# A minibinder for an Mth938-like domain-containing protein

The starting design is a small helical binder that rests against an Mth938-like domain-containing protein from Rhodospirillales, covering a target helix and the strands beside it.

Target sequence: MADSEPRAPAAGVPQVIQSYGGGGFRVAGQRHKGSLILHPRRAEPWPVAAGSDISLESLKGLLARDNAVEMLLVGCGPRFLAPPKDIAQAVRAAGAGLEWMTTAAACRTWNLLLVDERAVIAALIAVE

Starting design: SIAEEILSPEFIQKLLNDAKKNWKEGKGYMSKELLRIIYRVLKKFMPDNPEAIEIRKKIKKVI

Folding the sequences together gives this model.
């Protein structure tokens, strides 16, 4: 009889970012290797290694009507890169706001939005 | 609490620095919604800091 469950995601703790670096994140007491997607109460891997690899395809599932996203927060890596126009247009077409910044700023912004009880989704490129 | 852990003096200083960059390159890129949140945090935790006062005034002009 093992602990048969990883932590149940839907009723889980708020996904507060405690640290970033070393190619990952520590969120709500758990370490995550690689880039990460955060919902307020769950996390999932984001298989995108670098900011230059961010594509609309890598993000469009987050904009599905079922998620009802009000703001998509993107941490694009260690240095700012402008968001591709197709991504900005798709986020606007979904009725959401887009915040696009370095990963470090995004981690601060995510925690701030979470403390203010905002319903956002973050997509964060891991940094060293 | 989580809020106290997140909203440390170092965190708030970095938030102020991020807000200062908003206008360094022209019209600013931060949304009004984000700026409103930053305004509230700076007013609560840095009410008398001269740089934070200046940034709050700039935010007020655009929100």

Binder Ile6, in helix 1, lies against target Val16, Asn111 and Val115. In helix 2, binder Phe11, Lys14 and Asp18 gather around target Arg108, while Leu15 meets target Leu112. The following loop hydrogen-bonds to target Glu99 through Ser31. Helix 3 adds hydrophobic contacts and salt bridges to target Asp116 and Arg118.

All structures and binding outcomes here are computational estimates, and none has been measured. Each mutant is compared with the baseline, the highest-ranking design up to that point.

## Helix 2 and target Arg108

Q: Binder Lys14 lies against target Arg108. What happens with glycine in its place?

A: The replacement is predicted to be very helpful and enters the baseline. The Gly14 backbone hydrogen-bonds to target Arg108, binder Asp18 reaches target Ala105, and binder Ser31 adds a backbone hydrogen bond to target Glu99. Removing the side chain probably lets the helix settle closer.

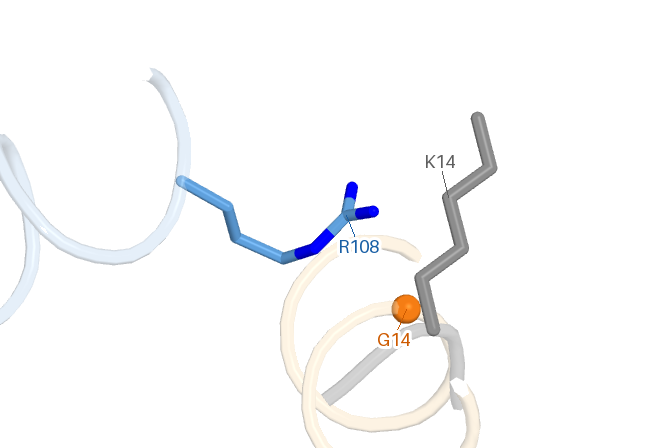
Binder Lys14 (old side chain, gray) replaced by glycine (new, orange), beside target Arg108 (blue). Dashes in these pictures mark polar contacts in a single prediction; a bond that most other predictions lack is treated as absent in the text.

Q: What about serine in place of Gly14, whose backbone binds target Arg108?

A: This mutant ranks far lower, and no reliable bound structure emerges. There may be no room for even a small side chain.

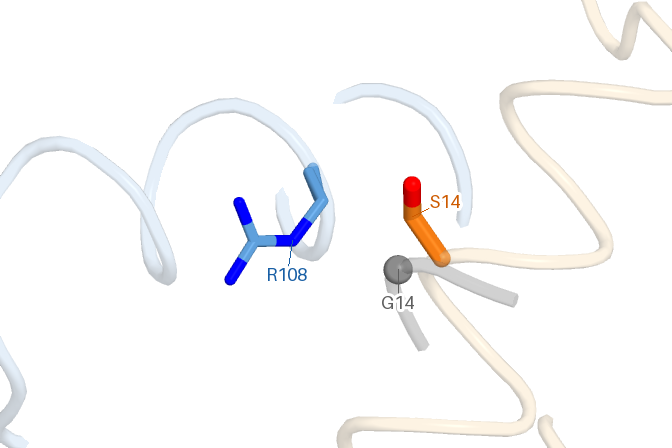
Serine in place of binder Gly14, with target Arg108.

## The central loop and neighboring helix 2

Q: Binder Tyr29, in the loop, only grazes target Glu99 and Trp100. How does isoleucine fare there?

A: It is computed to be unfavorable. Ile29 brushes the same residues and target Met101. Binder Leu34 and Ile37 gain target Leu113, Ile38 takes over target Leu112 from Ile37, and Phe11 loses target Asn111. The effect may be indirect, through the seating of the helices.

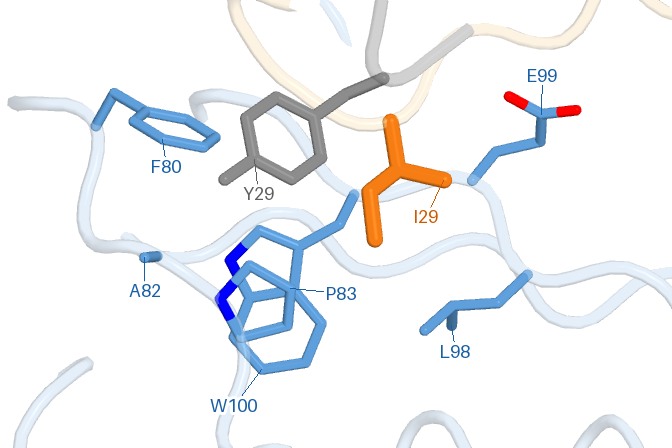
Isoleucine in place of binder Tyr29, near target Phe80, Pro83, Glu99 and Trp100.

Q: And flexible methionine in place of that lightly engaged Tyr29?

A: It also ranks lower, so tyrosine stays. Met29 just skims target Glu99, and the same contacts change elsewhere, suggesting that the loss of tyrosine matters more here than what succeeds it.

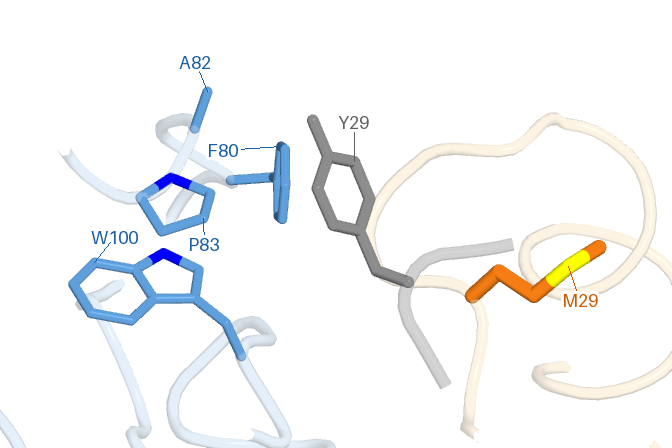
Methionine in place of binder Tyr29, near target Phe80, Pro83 and Trp100.

Q: Binder Asn22, in helix 2, makes no lasting contact with the target. What does phenylalanine do in its place?

A: Phe22 is predicted to be helpful and is carried forward. It rests on target Met101, and binder Val41 gains target Leu112, Val115 and Asp116. The added hydrophobic contact apparently outweighs binder Ser31 and Leu34 letting go of target Glu99.

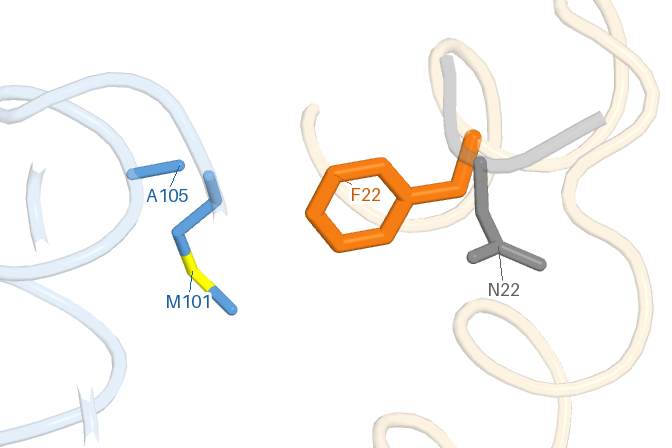
Phenylalanine in place of binder Asn22, with target Met101 and Ala105.

Q: Binder Phe11 sits against target Arg108, Asn111 and Leu112. What follows from tyrosine in its place?

A: The mutant ranks much lower. Tyr11 hydrogen-bonds to target Asn111 and the Arg108 backbone but loses Leu112, while binder Ile6 leaves target Val16. Accommodating the hydroxyl seems to cost more in packing than the bonds repay.

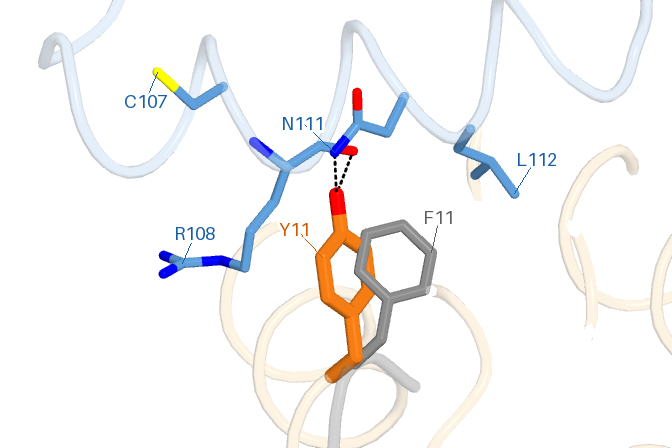
Tyrosine in place of binder Phe11, among target Arg108, Asn111 and Leu112.

Q: Loop residue Met30 of the binder contacts target Met101. How does tyrosine compare?

A: Tyr30 is computed to be favorable and joins the baseline. It holds target Met101, which binder Phe22 gives up. Binder Tyr29 now meets target Pro83 and forms a backbone-to-backbone hydrogen bond with target Trp100, and Gly14 regains a lapsed bond to target Arg108. Although binder Val41 loses target Leu112 and Val115, the ring probably seats the loop better along the target strand.

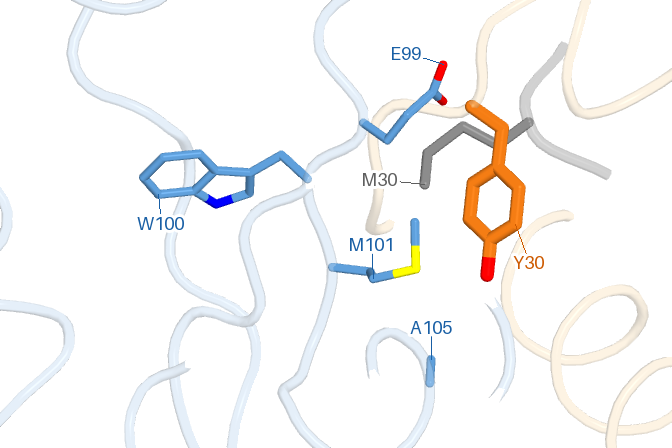
Tyrosine in place of binder Met30, near target Trp100, Met101 and Ala105.

## Helix 3 and the central loop

Q: Binder Glu33, in helix 3, touches target Met71 and forms a salt bridge with target Arg118. What if lysine reverses its charge?

A: The replacement is predicted to be harmless, and the baseline is unchanged. Lys33 pairs with target Glu70, so one salt bridge seems to stand in for another.

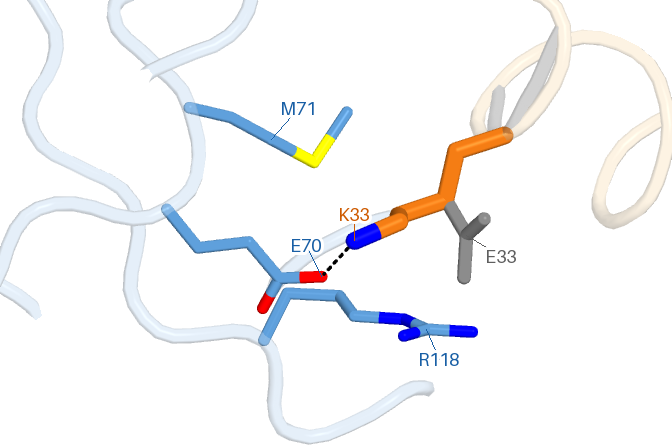
Lysine in place of binder Glu33, with target Glu70, Met71 and Arg118.

Q: Binder Tyr29 now contacts target Pro83 and Trp100, with a backbone bond to the latter. How does isoleucine fare in this setting?

A: It is predicted to be very harmful. Ile29 loses hold and the binder shifts. Its N-terminus reaches target Leu114 and Glu117, while its Phe11 leaves target Arg108 and Asn111. In this baseline, the pose appears to depend on the tyrosine.

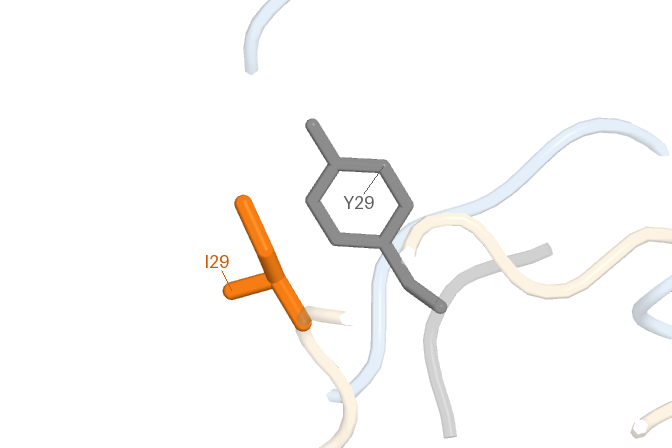
Isoleucine in place of binder Tyr29, with the old binder overlaid on the new pose.

Q: Binder Lys27, also in the loop, leans on target Phe80. What happens with glutamate in its place?

A: The ranking is about level, and Lys27 stays. Glu27 keeps the contact, which probably uses the side chain's carbon stem rather than its charge.

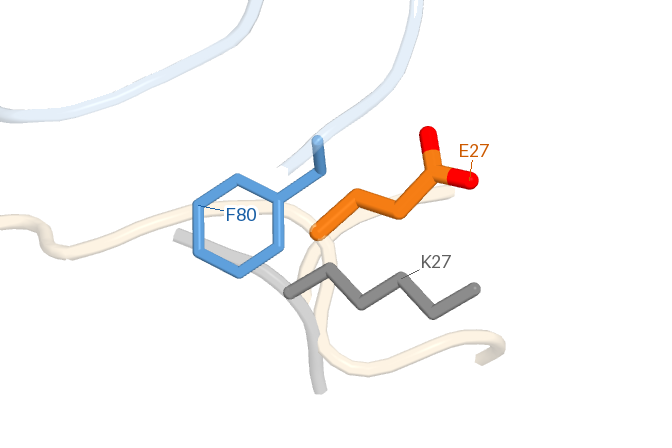
Glutamate in place of binder Lys27, beside target Phe80.

Q: Binder Phe45, in helix 3, has no consistent target partner. What is the effect of tyrosine there?

A: It is computed to be strongly unfavorable. Tyr45 finds no partner either, and binder Tyr29 loses target Pro83 and its bond to target Trp100. The contacts do not explain this distant effect.

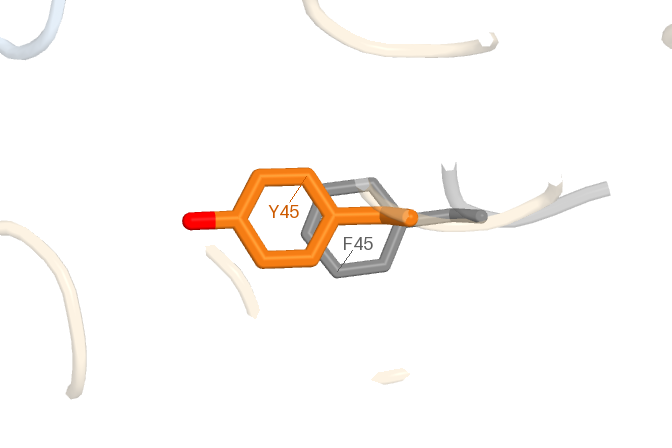
Tyrosine in place of binder Phe45, with no target residue close enough to draw.

Q: What about proline in place of Lys27, the binder's contact with target Phe80?

A: This mutant ranks far lower. Pro27 no longer holds the target, plausibly because its short ring cannot reach Phe80 and restricts the loop's backbone.

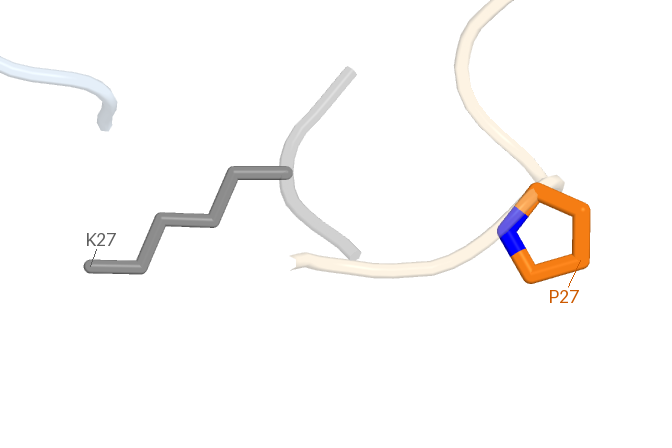
Proline in place of binder Lys27, with the old binder overlaid on the new pose.

## Helix 2 against the target helix

Q: Binder Leu15 fits against target Arg108 and Leu112. How does the larger phenylalanine do?

A: Phe15 is predicted to be very harmful. It only brushes target Arg108. Helix 3 gains contacts, but the binder's loop releases target Phe80, Pro83 and Trp100. The ring is probably too bulky for this space.

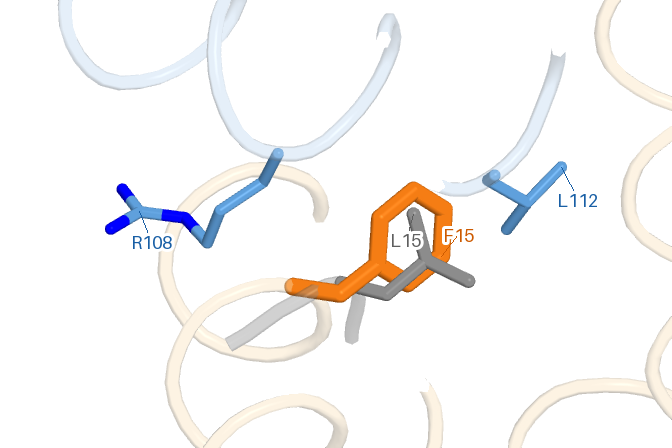
Phenylalanine in place of binder Leu15, with target Arg108 and Leu112.

Q: With Phe22 and Tyr30 present, what comes of serine in place of Gly14, again bonded to target Arg108?

A: The mutant ranks much lower. Ser14 loses the bond and the binder moves, giving up contacts with target Phe80, Ala105 and Asn111 while helix 3 gains others. Crowding is again the likely cause.

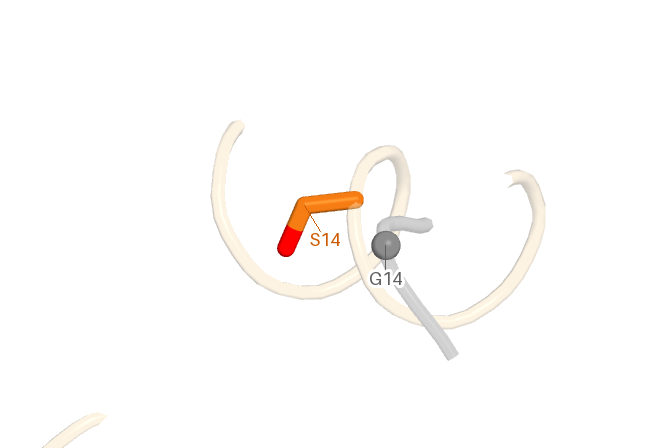
Serine in place of binder Gly14, with the old binder overlaid on the new pose.

## Helix 1, the loops and helix 3

Q: What happens with leucine in place of Ile2, phenylalanine in place of Leu7, glutamate in place of Lys27 and lysine in place of Glu33, all together? Binder Ile2 touches target Pro14, and Leu7, just past helix 1, skims target Leu112 and Val115. Binder Lys27 meets target Phe80, and Glu33 meets target Met71 and Arg118.

A: The combination ranks higher and becomes the baseline. Leu2 spreads across target Pro14, Val16, Leu114 and Val115, and Phe7 settles on Val115. Glu27 keeps target Phe80, and Lys33 pairs with target Glu70. Binder Glu5 gains a hydrogen bond to target Gln18, while Gly14 loses its bond to target Arg108 and Leu15 leaves target Leu112. The charge reversals were neutral individually, so better packing near the N-terminus is a plausible cause, but no single replacement can be credited.

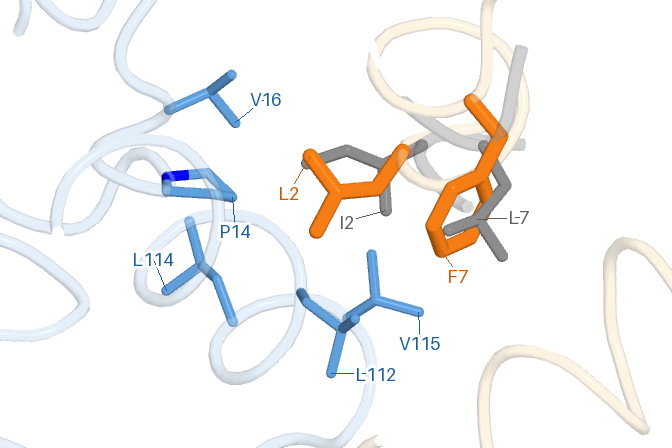
Leucine in place of binder Ile2 and phenylalanine in place of Leu7, with target Pro14, Val16, Leu114 and Val115.

Q: Binder Leu34, in helix 3, nestles among target Met71, Glu99, Thr109 and Leu113. What does arginine do there?

A: It is computed to be highly unfavorable. Arg34 forms a salt bridge with target Glu99 but loses Met71 and Leu113, and binder Lys33 parts from target Glu70. A charge seems poorly suited to this largely hydrophobic pocket, even with a partner nearby.

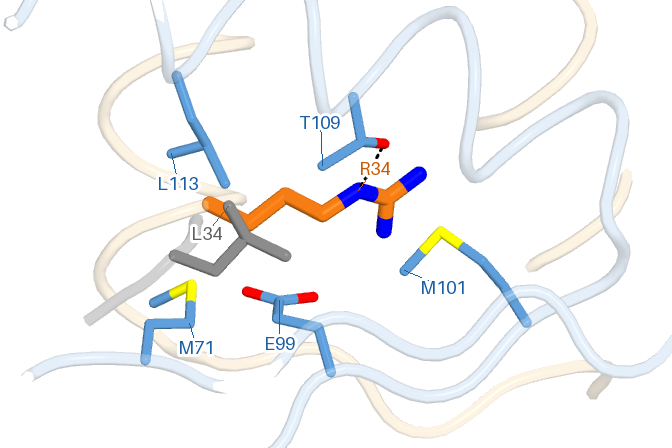
Arginine in place of binder Leu34, among target Met71, Glu99, Thr109 and Leu113.

Q: Binder Phe7 lies on target Val115. How does arginine fare in its place?

A: It is predicted to be harmless, and Phe7 stays. Arg7 has no stable partner, but binder Leu2 and Phe11 gain target Asn111, and Ile6 trades target Val16 for Leu112. These neighbors may compensate for the missing ring.

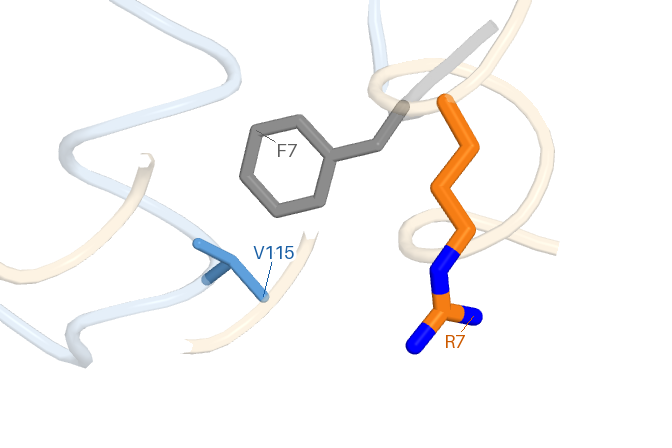
Arginine in place of binder Phe7, near target Val115.

Q: Binder Tyr29 still touches target Pro83 and bonds to the Trp100 backbone. What does isoleucine do in the present baseline?

A: This time the mutant ranks about the same, and tyrosine is retained. Ile29 keeps both interactions and also rests against target Trp100. Perhaps the broader N-terminal contacts now steady the pose enough to make the ring dispensable.

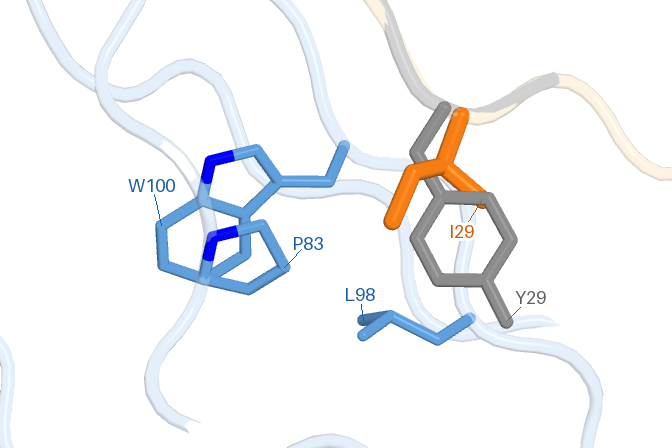
Isoleucine in place of binder Tyr29, with target Pro83, Leu98 and Trp100.

Q: Binder Glu5, in helix 1, hydrogen-bonds to target Gln18. What about arginine in its place?

A: The replacement is computed to be neutral and is not adopted. Arg5 makes no persistent contact, suggesting that the bond contributes little.

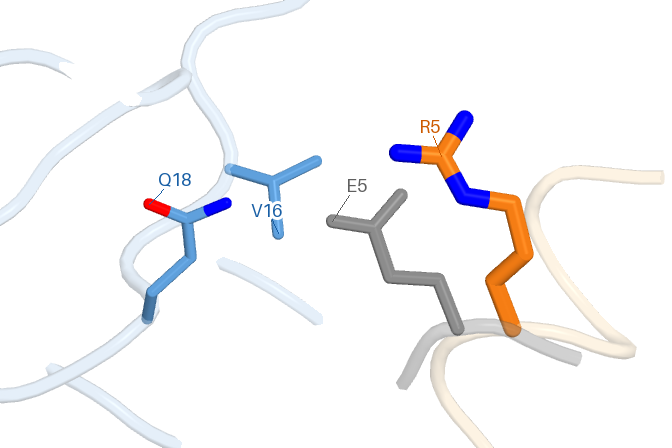
Arginine in place of binder Glu5, near target Val16 and Gln18.

## The whole interface

The best design carries Leu2, Phe7, Gly14, Phe22, Glu27, Tyr30 and Lys33. It ranks far higher than the start, and its interface is predicted with confidence.

Final design: SLAEEIFSPEFIQGLLNDAKKFWKEGEGYYSKKLLRIIYRVLKKFMPDNPEAIEIRKKIKKVI

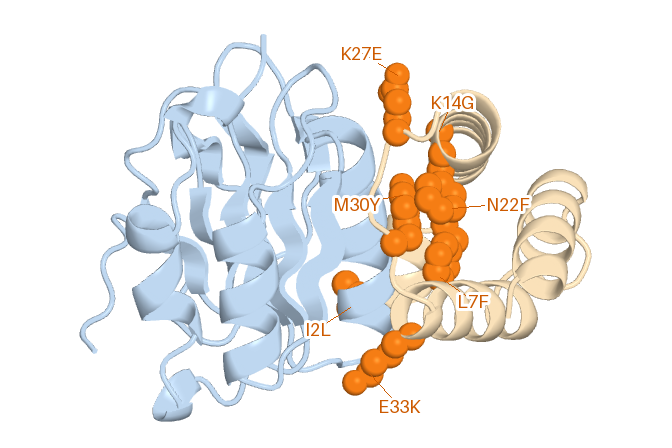
The final complex, with the target pale blue, the binder pale orange and side chains that differ from the start as orange spheres.

The predictions favor close hydrophobic packing along the target helix from Ala105 to Asp116. On the binder, that means glycine at position 14, phenylalanine at 11 and leucine at 15 near target Arg108, with leucine at 34 between target Met71 and Leu113. Aliphatic residues at binder positions 2 and 6 cover target Val16 and Val115, while binder Asp18 and Arg40 form salt bridges with target Arg108 and Asp116.

Around the binder's loop, they favor tyrosine at 30 against target Met101 and a backbone bond from position 29 to target Trp100. Tyrosine is the safest choice at 29, since isoleucine matches it only in the final setting. Phenylalanine at 22 is favorable when introduced, though its direct contact does not last. Binder positions 27 and 33 accept lysine or glutamate, and 5 and 7 tolerate arginine.

The predictions disfavor serine at binder position 14, an aromatic ring at 15, tyrosine at 11 or 45, proline at 27 and arginine at 34. Against this target, a new hydrogen bond or salt bridge is not expected to make up for lost hydrophobic fit.